# Nanobody substitutions against a Nanohaloarchaea toxin-antitoxin repressor

The target was the cytotoxic translational repressor of a toxin-antitoxin stability system from unclassified Candidatus Nanohaloarchaea.

Target sequence: MNYSFKETAKNSLEELDVDEVKEILRLIEEMIEEGFSHPKVKMIKERNGDWVYRLKVDRENTNHRVFLDYVEGDIKILDIMHRDVAYEGKYGNG

Starting nanobody, numbered sequentially along the chain: DVQLQASGGGSVQAGGSLRLSCVASQNIESLFGMGWYRQVPGSQRERVALITDVIILYAGSVEGRFTISRDNAKNSIYLQMNNLKPEDSAVYYCRADPDDYYWGQGTQVTVSS

Predicted starting complex, target first:
């Protein structure tokens, strides 16, 4: 199972401390190994009505939400946001 | 406890290119990542680039102009700097992120108008 980052998600990582980047990547890899039954993964409904996967990162001092799609066997990381702002926009319908 | 030595700095006219090198004292394959940082006197250091096994990240001010690369066989990382601007003038440092707390000697880059 391969994964890639959309430019928006990459730009978010560029603004984070390296410790935060490390923890986020570790948890993405953990999700890939365990699959979407991973306890930190949930499907949520976007404001536009579409469904997306959300990986919850709450480890050490890293508190982020990773939003992703799974299409044709590939994972695409769409957005990475701090928990405090993650649901204020397109993902706010919970 | 990775010791790192940055080199390759110098003086260049705006629009020019430089290539920085950083050699590690030990195997870099097991590290999470390696980074280039820069500092102008009186300011905090800023991360310029980070290379890991899965992603390469750049500061917005250098994106499209700088390229980080890694050679595990030589325990080295590099920073190719193209289209240099006076704002890129700084002392450049490399480190093993996030595990390296020592900055060592940097290499001075000076870009003239």
């Amino acid at each position: 199972m391969n994964y890639s980052f959309k430019e928006t998600a990459k730009n978010s990582l560029e603004e984070l401390d390296v410790d935060e980047v490390k923890e986020i990547l570790r948890l993405i890899e953990e999700m890939i190994e365990e699959g979407f039954s991973h306890p930190k993964v949930k499907m949520i409904k976007e404001r536009n009505g579409d469904w997306v996967y959300r990986l919850k990162v709450d480890r050490e001092n890293t508190n982020h939400r990773v939003f992703l799609d799974y299409v044709e066997g590939d994972i695409k990381i769409l957005d990475i946001m701090h928990r405090d702002v993650a649901y204020e926009g397109k993902y706010g319908n919970g | 406890d990775v010791q790192l030595q940055a080199s390759g700095g110098g003086s260049v006219q705006a629009g020019g290119s430089l290539r920085l090198s950083c050699v590690a004292s030990q195997n870099i394959e097991s590290l999470f990542g390696m980074g280039w940082y820069r500092q102008v006197p009186g300011s905090q250091r800023e991360r310029v680039a980070l290379i890991t096994d899965v992603i390469i990240l750049y500061a917005g001010s250098v994106e499209g102009r700088f390229t980080i690369s890694r050679d595990n066989a030589k325990n080295s990382i590099y920073l190719q700097m193209n289209n240099l601007k006076p704002e890129d003038s700084a002392v450049y440092y490399c480190r093993a992120d996030p595990d390296d707390y020592y900055w060592g000697q940097g290499t001075q880059v000076t870009v003239s108008s």

All structures and binding outcomes here were predicted computationally, not measured.

## CDR2 and its neighbouring loops

The first mutant combined V54Y in the binder's CDR2 with D97M in CDR3. V54 had rested against target L25, and D97 against target V18. The pair was predicted to weaken binding greatly, so the starting design remained the reference. No reliable pose emerged, leaving no contacts to explain the loss.

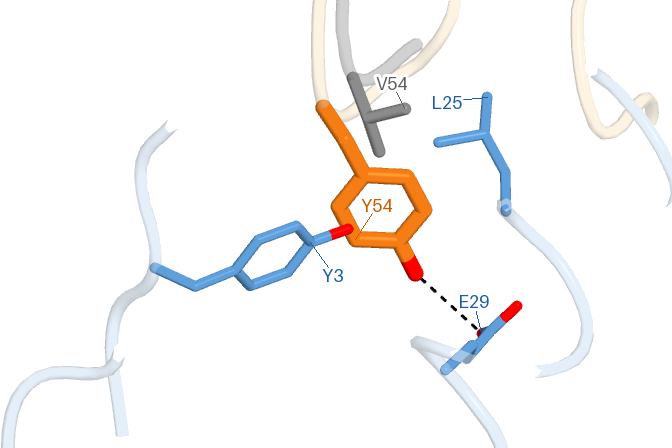
V54Y with target Y3, L25 and E29, showing the old side chain in gray, the new one in orange and target residues in blue. These views use one predicted model apiece and draw its polar contacts as dashes; the text follows the consensus of the predictions, so the two can differ.

L57K and P98L changed a leucine that touched target K10, L13, E14 and V21 and a proline that touched target V18, D19 and K22. This mutant was computed to be strongly affinity-lowering. Its placement was uncertain, but a charged lysine may have suited the nonpolar target L13 and V21 poorly.

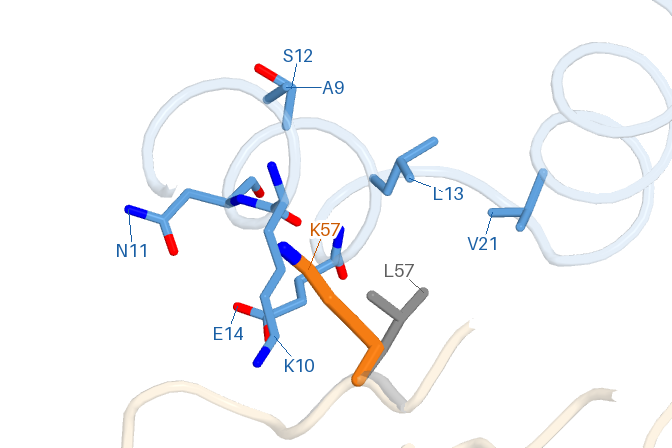
L57K overlaid on the earlier pose, with target K10, L13, E14 and V21.

I56F and L57I altered the same leucine and its neighbour, which only grazed target K10. Following these substitutions, the modelled complex showed severely impaired binding and had no dependable geometry. Isoleucine branches closer to the backbone than leucine, so shape may have mattered at 57, although the larger F56 could equally have been responsible.

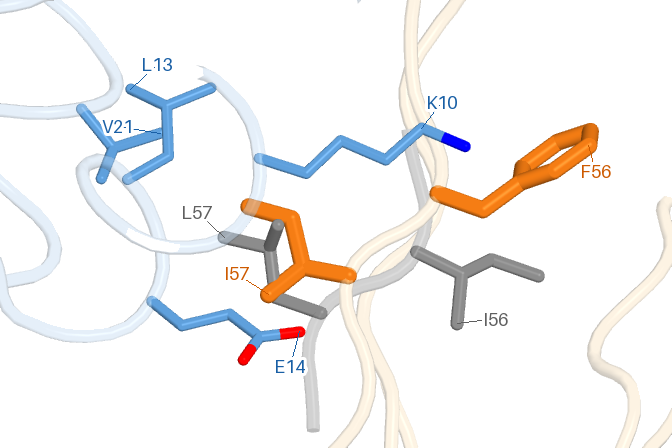
L57I and I56F with target K10, L13, E14 and V21.

L50V shortened a side chain touching target V18, while Y58W enlarged a residue whose backbone hydrogen-bonded to target E14. In simulations, the mutant was predicted to bind far less favorably than the reference. Without a trustworthy pose, lost reach at 50 could not be separated from added bulk at 58.

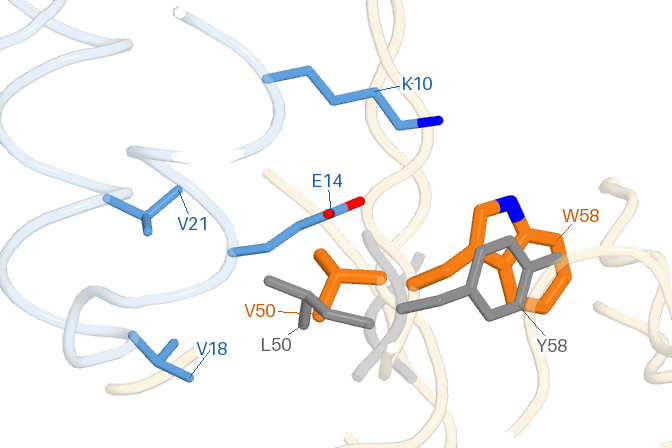
Y58W and L50V with target K10, E14, V18 and V21.

## CDR1 and CDR3 along the target helix

F32K, I56K, Y58I and D97R came together. F32 in CDR1 had covered target V18, V21, K22 and L25, while the others met target K10, E14 and V18, respectively. The set was predicted to weaken binding sharply and gave no convincing complex. Replacing an aromatic ring with a charge over a largely nonpolar helix face was one plausible cause.

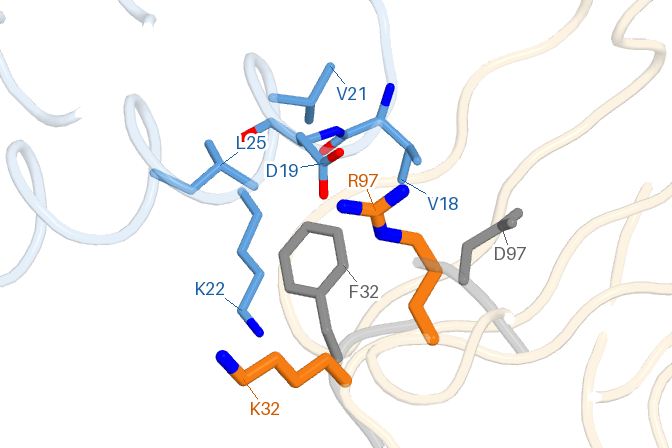
F32K and D97R overlaid on the earlier pose, with target V18, D19, V21, K22 and L25.

E29T changed a CDR1 residue with no lasting target contact, and P98G removed the proline lying against target V18, D19 and K22. The mutant was predicted to be strongly affinity-enhancing and became the reference. The G98 backbone hydrogen-bonded to target K22, and binder Y101 now touched target V18 and D19, hydrogen-bonding to the latter. Binder T29 stayed unengaged. Removing proline's constraint may have let CDR3 settle against the target, though neither substitution was tested alone.

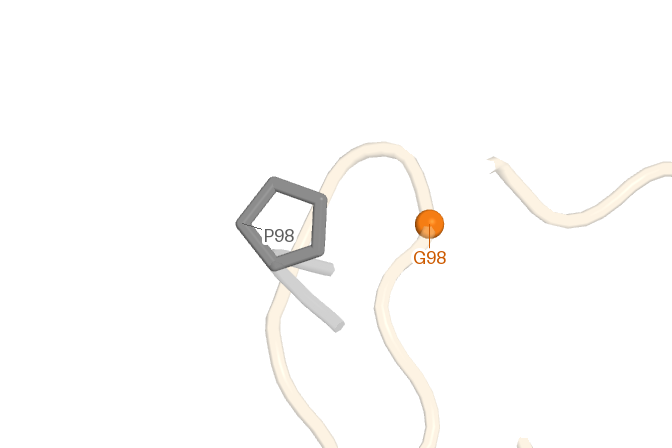
P98G, with the earlier binder overlaid on the mutant's pose.

## Loop contacts from target Y3 to I28

T29S revisited that unengaged position, alongside V54M, where valine now touched target Y3 and L25. With these substitutions, the complex showed improved predicted binding, and both were carried into the reference. M54 kept valine's contacts and also reached target I28, while S29 made no steady contact. The longer, flexible methionine may have filled this hydrophobic patch better, but its effect was not isolated.

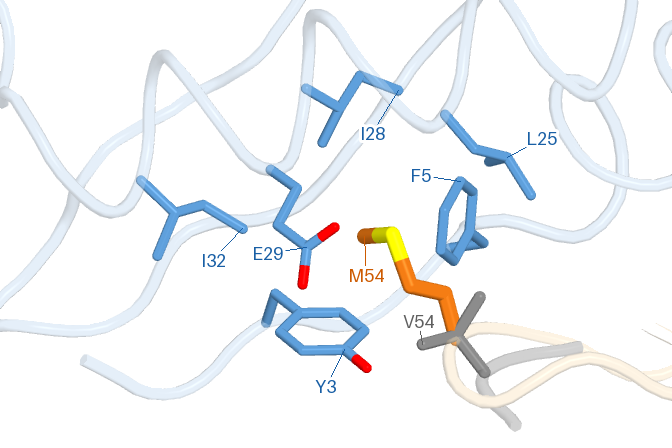
V54M with target Y3, F5, L25, I28, E29 and I32.

The next mutant carried L50F, D53S, Y58H and G98L. L50 and D53 had only brushed target V21 and Y3, respectively, while the backbones of Y58 and G98 bonded to target E14 and K22. It was computed to bind much less favorably than the reference, with no reliable placement. Crowding by F50 was possible, but no contacts were available to show it.

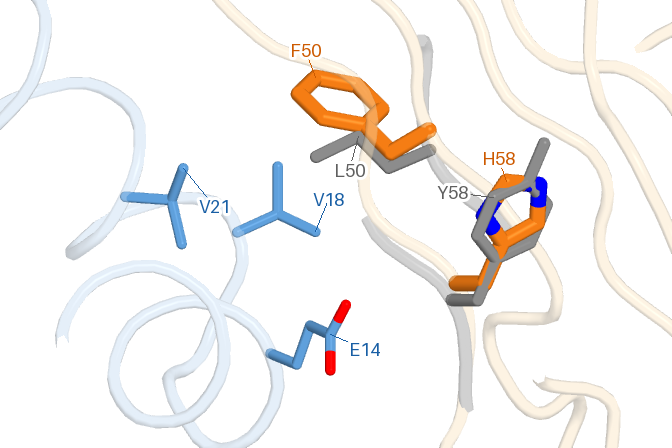
Y58H and L50F with target E14, V18 and V21.

F32W, M54W, L57R and R95I followed. F32 had lain along target V18, V21, K22 and L25, M54 against target Y3, L25 and I28, and L57 against target L13, E14 and V21. R95 had skimmed target V18. The substitutions were predicted to weaken binding greatly, and the pose was unresolved. The tryptophans may have been too bulky, or arginine too polar for leucine's site.

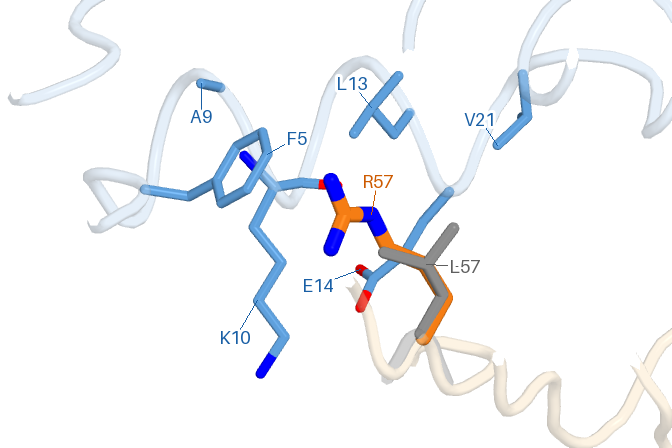
L57R overlaid on the earlier pose, with target F5, A9, K10, L13, E14 and V21.

F32Y, L50V, G98E and Y101R changed the helix-facing ring, a leucine near target V21, the glycine bonded to target K22, and the tyrosine on target V18 and D19. The combination was computed to be severely affinity-lowering. No credible pose was found. Burying a hydroxyl at 32 or losing the ring at 101 might have contributed.

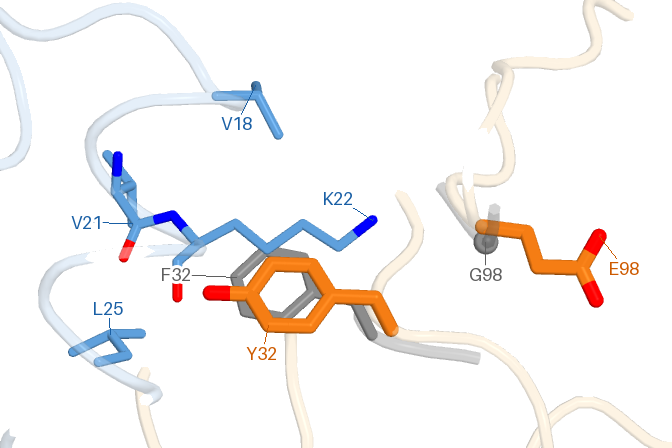
F32Y and G98E overlaid on the earlier pose, with target V18, V21, K22 and L25.

## Around target V18 and D19

M54V restored valine where methionine touched target Y3, L25 and I28, and Y101H replaced the tyrosine on target V18 and D19. Afterwards, the modelled complex showed essentially unchanged binding, and the reference was kept. V54 reached only target L25, while H101 still touched target V18 and hydrogen-bonded to target D19. Binder L50 gained contact with target V18, and binder I55 lost target K10. Methionine's extra reach therefore seemed either modest in value or offset by the other changes.

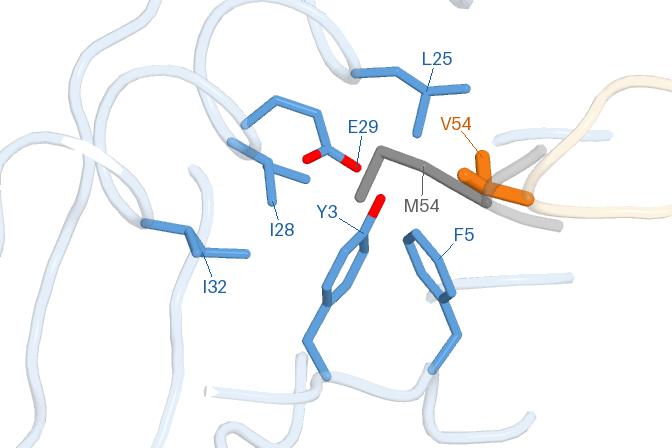
M54V with target Y3, F5, L25, I28, E29 and I32.

Y101H was then combined with I56D, R95F and D99T. I56 and R95 had lightly touched target K10 and V18, respectively, and D99 had no stable partner. In simulations, this mutant was predicted to bind more favorably than the reference, and it took the reference's place. F95 sat against target V18, H101 kept the hydrogen bond to target D19, D56 grazed target K10 and E14, and T99 remained unengaged.

Elsewhere, binder L50, T52 and M54 gained contact with target V18, L25 and F5, respectively, while binder F32 and D97 left target V18. Phenylalanine probably suited that nonpolar valine better than arginine had, though the gain belonged to the whole set.

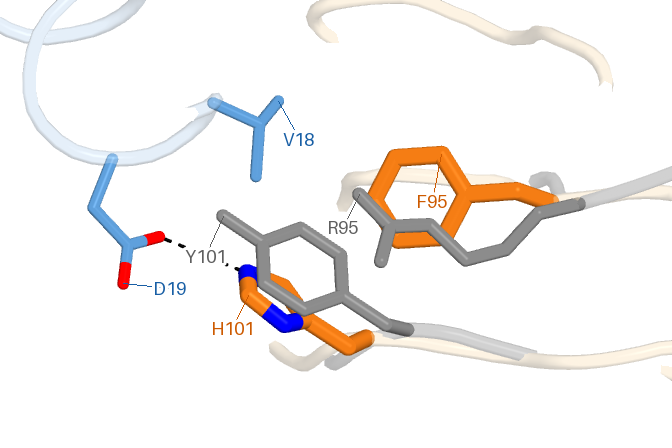
Y101H and R95F with target V18 and D19.

## Target K22 and the CDR2 surface

I55L changed a residue touching target F5, K10, L13 and L25. Its partner, D97L, removed an aspartate that formed a salt bridge with target K22 but lay near the like-charged target D19. The pair was predicted to leave binding about unchanged and was not kept. L55 retained isoleucine's contacts, L97 touched target V18 and K22, and binder F32 traded target V21 for target R26. Nonpolar contact and relief of repulsion may have balanced the lost salt bridge.

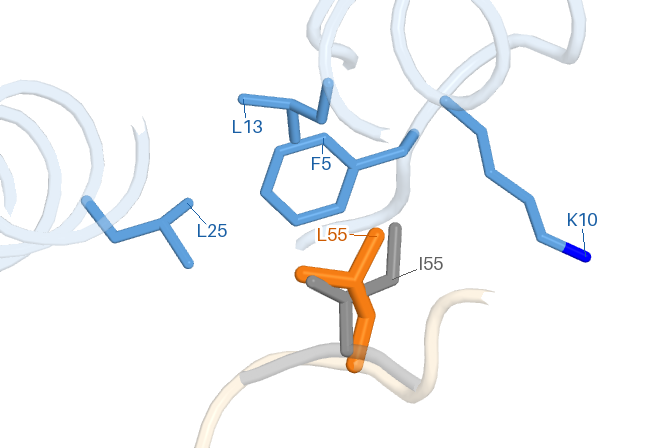
I55L with target F5, K10, L13 and L25.

D53P replaced a residue whose backbone bonded to target Y3, and D97E lengthened the acid paired with target K22. The mutant was computed to be roughly affinity-preserving, so the reference stood. P53 kept the backbone bond, which apparently did not need aspartate's side chain. E97 added contact with target V18 but kept both the salt bridge and the proximity to target D19, probably leaving the charge balance similar.

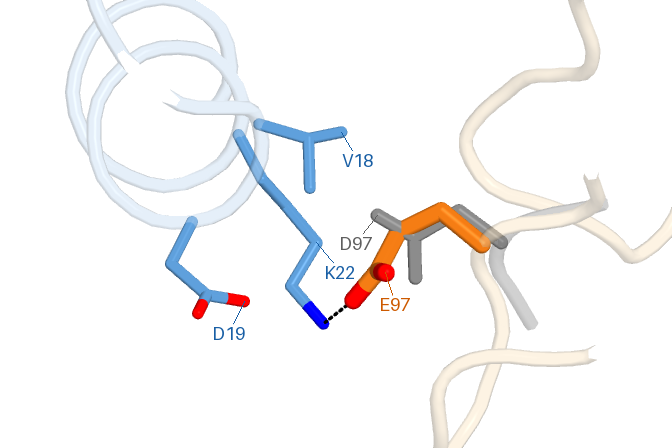
D97E with target V18, D19 and K22.

D97E was next paired with G98R, at the glycine whose backbone bonded to target K22. Following these substitutions, the complex showed about the same predicted binding, and neither was adopted. E97 behaved as before, and R98 preserved the backbone bond. Since a large residue fitted here, the earlier gain with P98G may have owed more to losing proline than to glycine's small size. The poorly performing leucine and glutamate variants at 98 had all carried other substitutions.

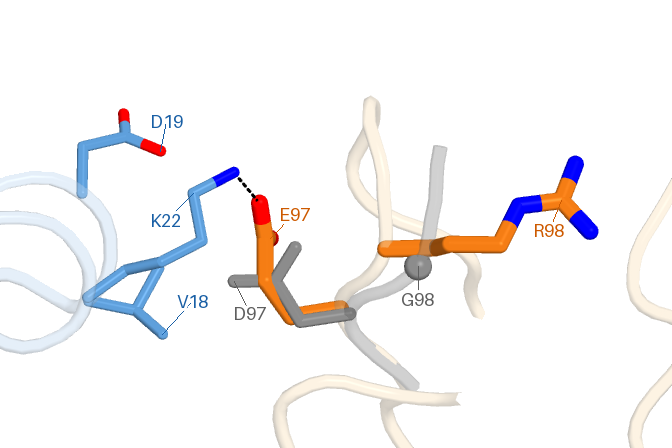
D97E and G98R with target V18, D19 and K22.

F32Q, T52I, L57Q and D97N were made together. F32 had contacted target V21, K22 and L25, T52 target L25, and L57 target L13, E14 and V21, while D97 paired with target K22. From the simulations, the mutant was expected to bind far less favorably than the reference, and it could not be placed reliably. Polar glutamines at 32 and 57 probably disrupted the hydrophobic contact. The lost salt bridge seemed a less likely cause, since the D97L mutant had tolerated that loss.

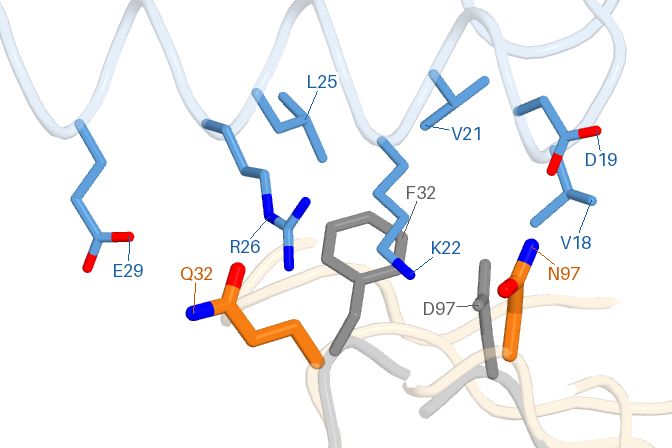
D97N and F32Q overlaid on the earlier pose, with target V18, D19, V21, K22 and L25.

## The whole interface

The best design carried E29S, V54M, I56D, R95F, P98G, D99T and Y101H. It was predicted to bind far better than the starting nanobody, with a confidently modelled interface.

Final sequence: DVQLQASGGGSVQAGGSLRLSCVASQNISSLFGMGWYRQVPGSQRERVALITDMIDLYAGSVEGRFTISRDNAKNSIYLQMNNLKPEDSAVYYCFADGTDHYWGQGTQVTVSS

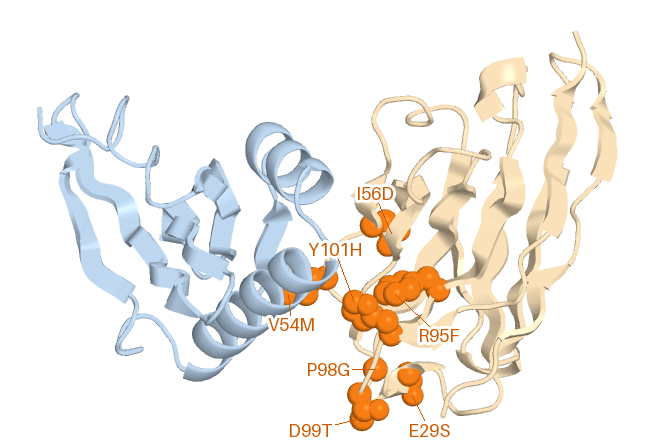
The final complex, with the target in pale blue, the binder in pale orange and side chains that differ from the start as orange spheres.

The predictions favored a hydrophobic binder surface over target F5, L13, V18, V21, L25 and I28. It comprised phenylalanine at 32 and 95, leucine at 50 and 57, isoleucine or leucine at 55, and methionine at 54, where valine was also tolerated. Around it, the binder backbone at 53, 58 and 98 hydrogen-bonded to target Y3, E14 and K22, and framework R47 bonded to the target backbone at L13, E14 and L16. In CDR3, the predictions favored glycine or arginine at 98 and a hydrogen-bonding ring, histidine or tyrosine, at 101 facing target D19. Position 97 accepted an acid or leucine.

The predictions disfavored every mutant that altered binder F32, L50, L57 or Y58, or put a large aromatic at 54. Those substitutions always came with others, so individual blame remained uncertain, but the chemistry argued most clearly against polar or charged side chains at 32 and 57.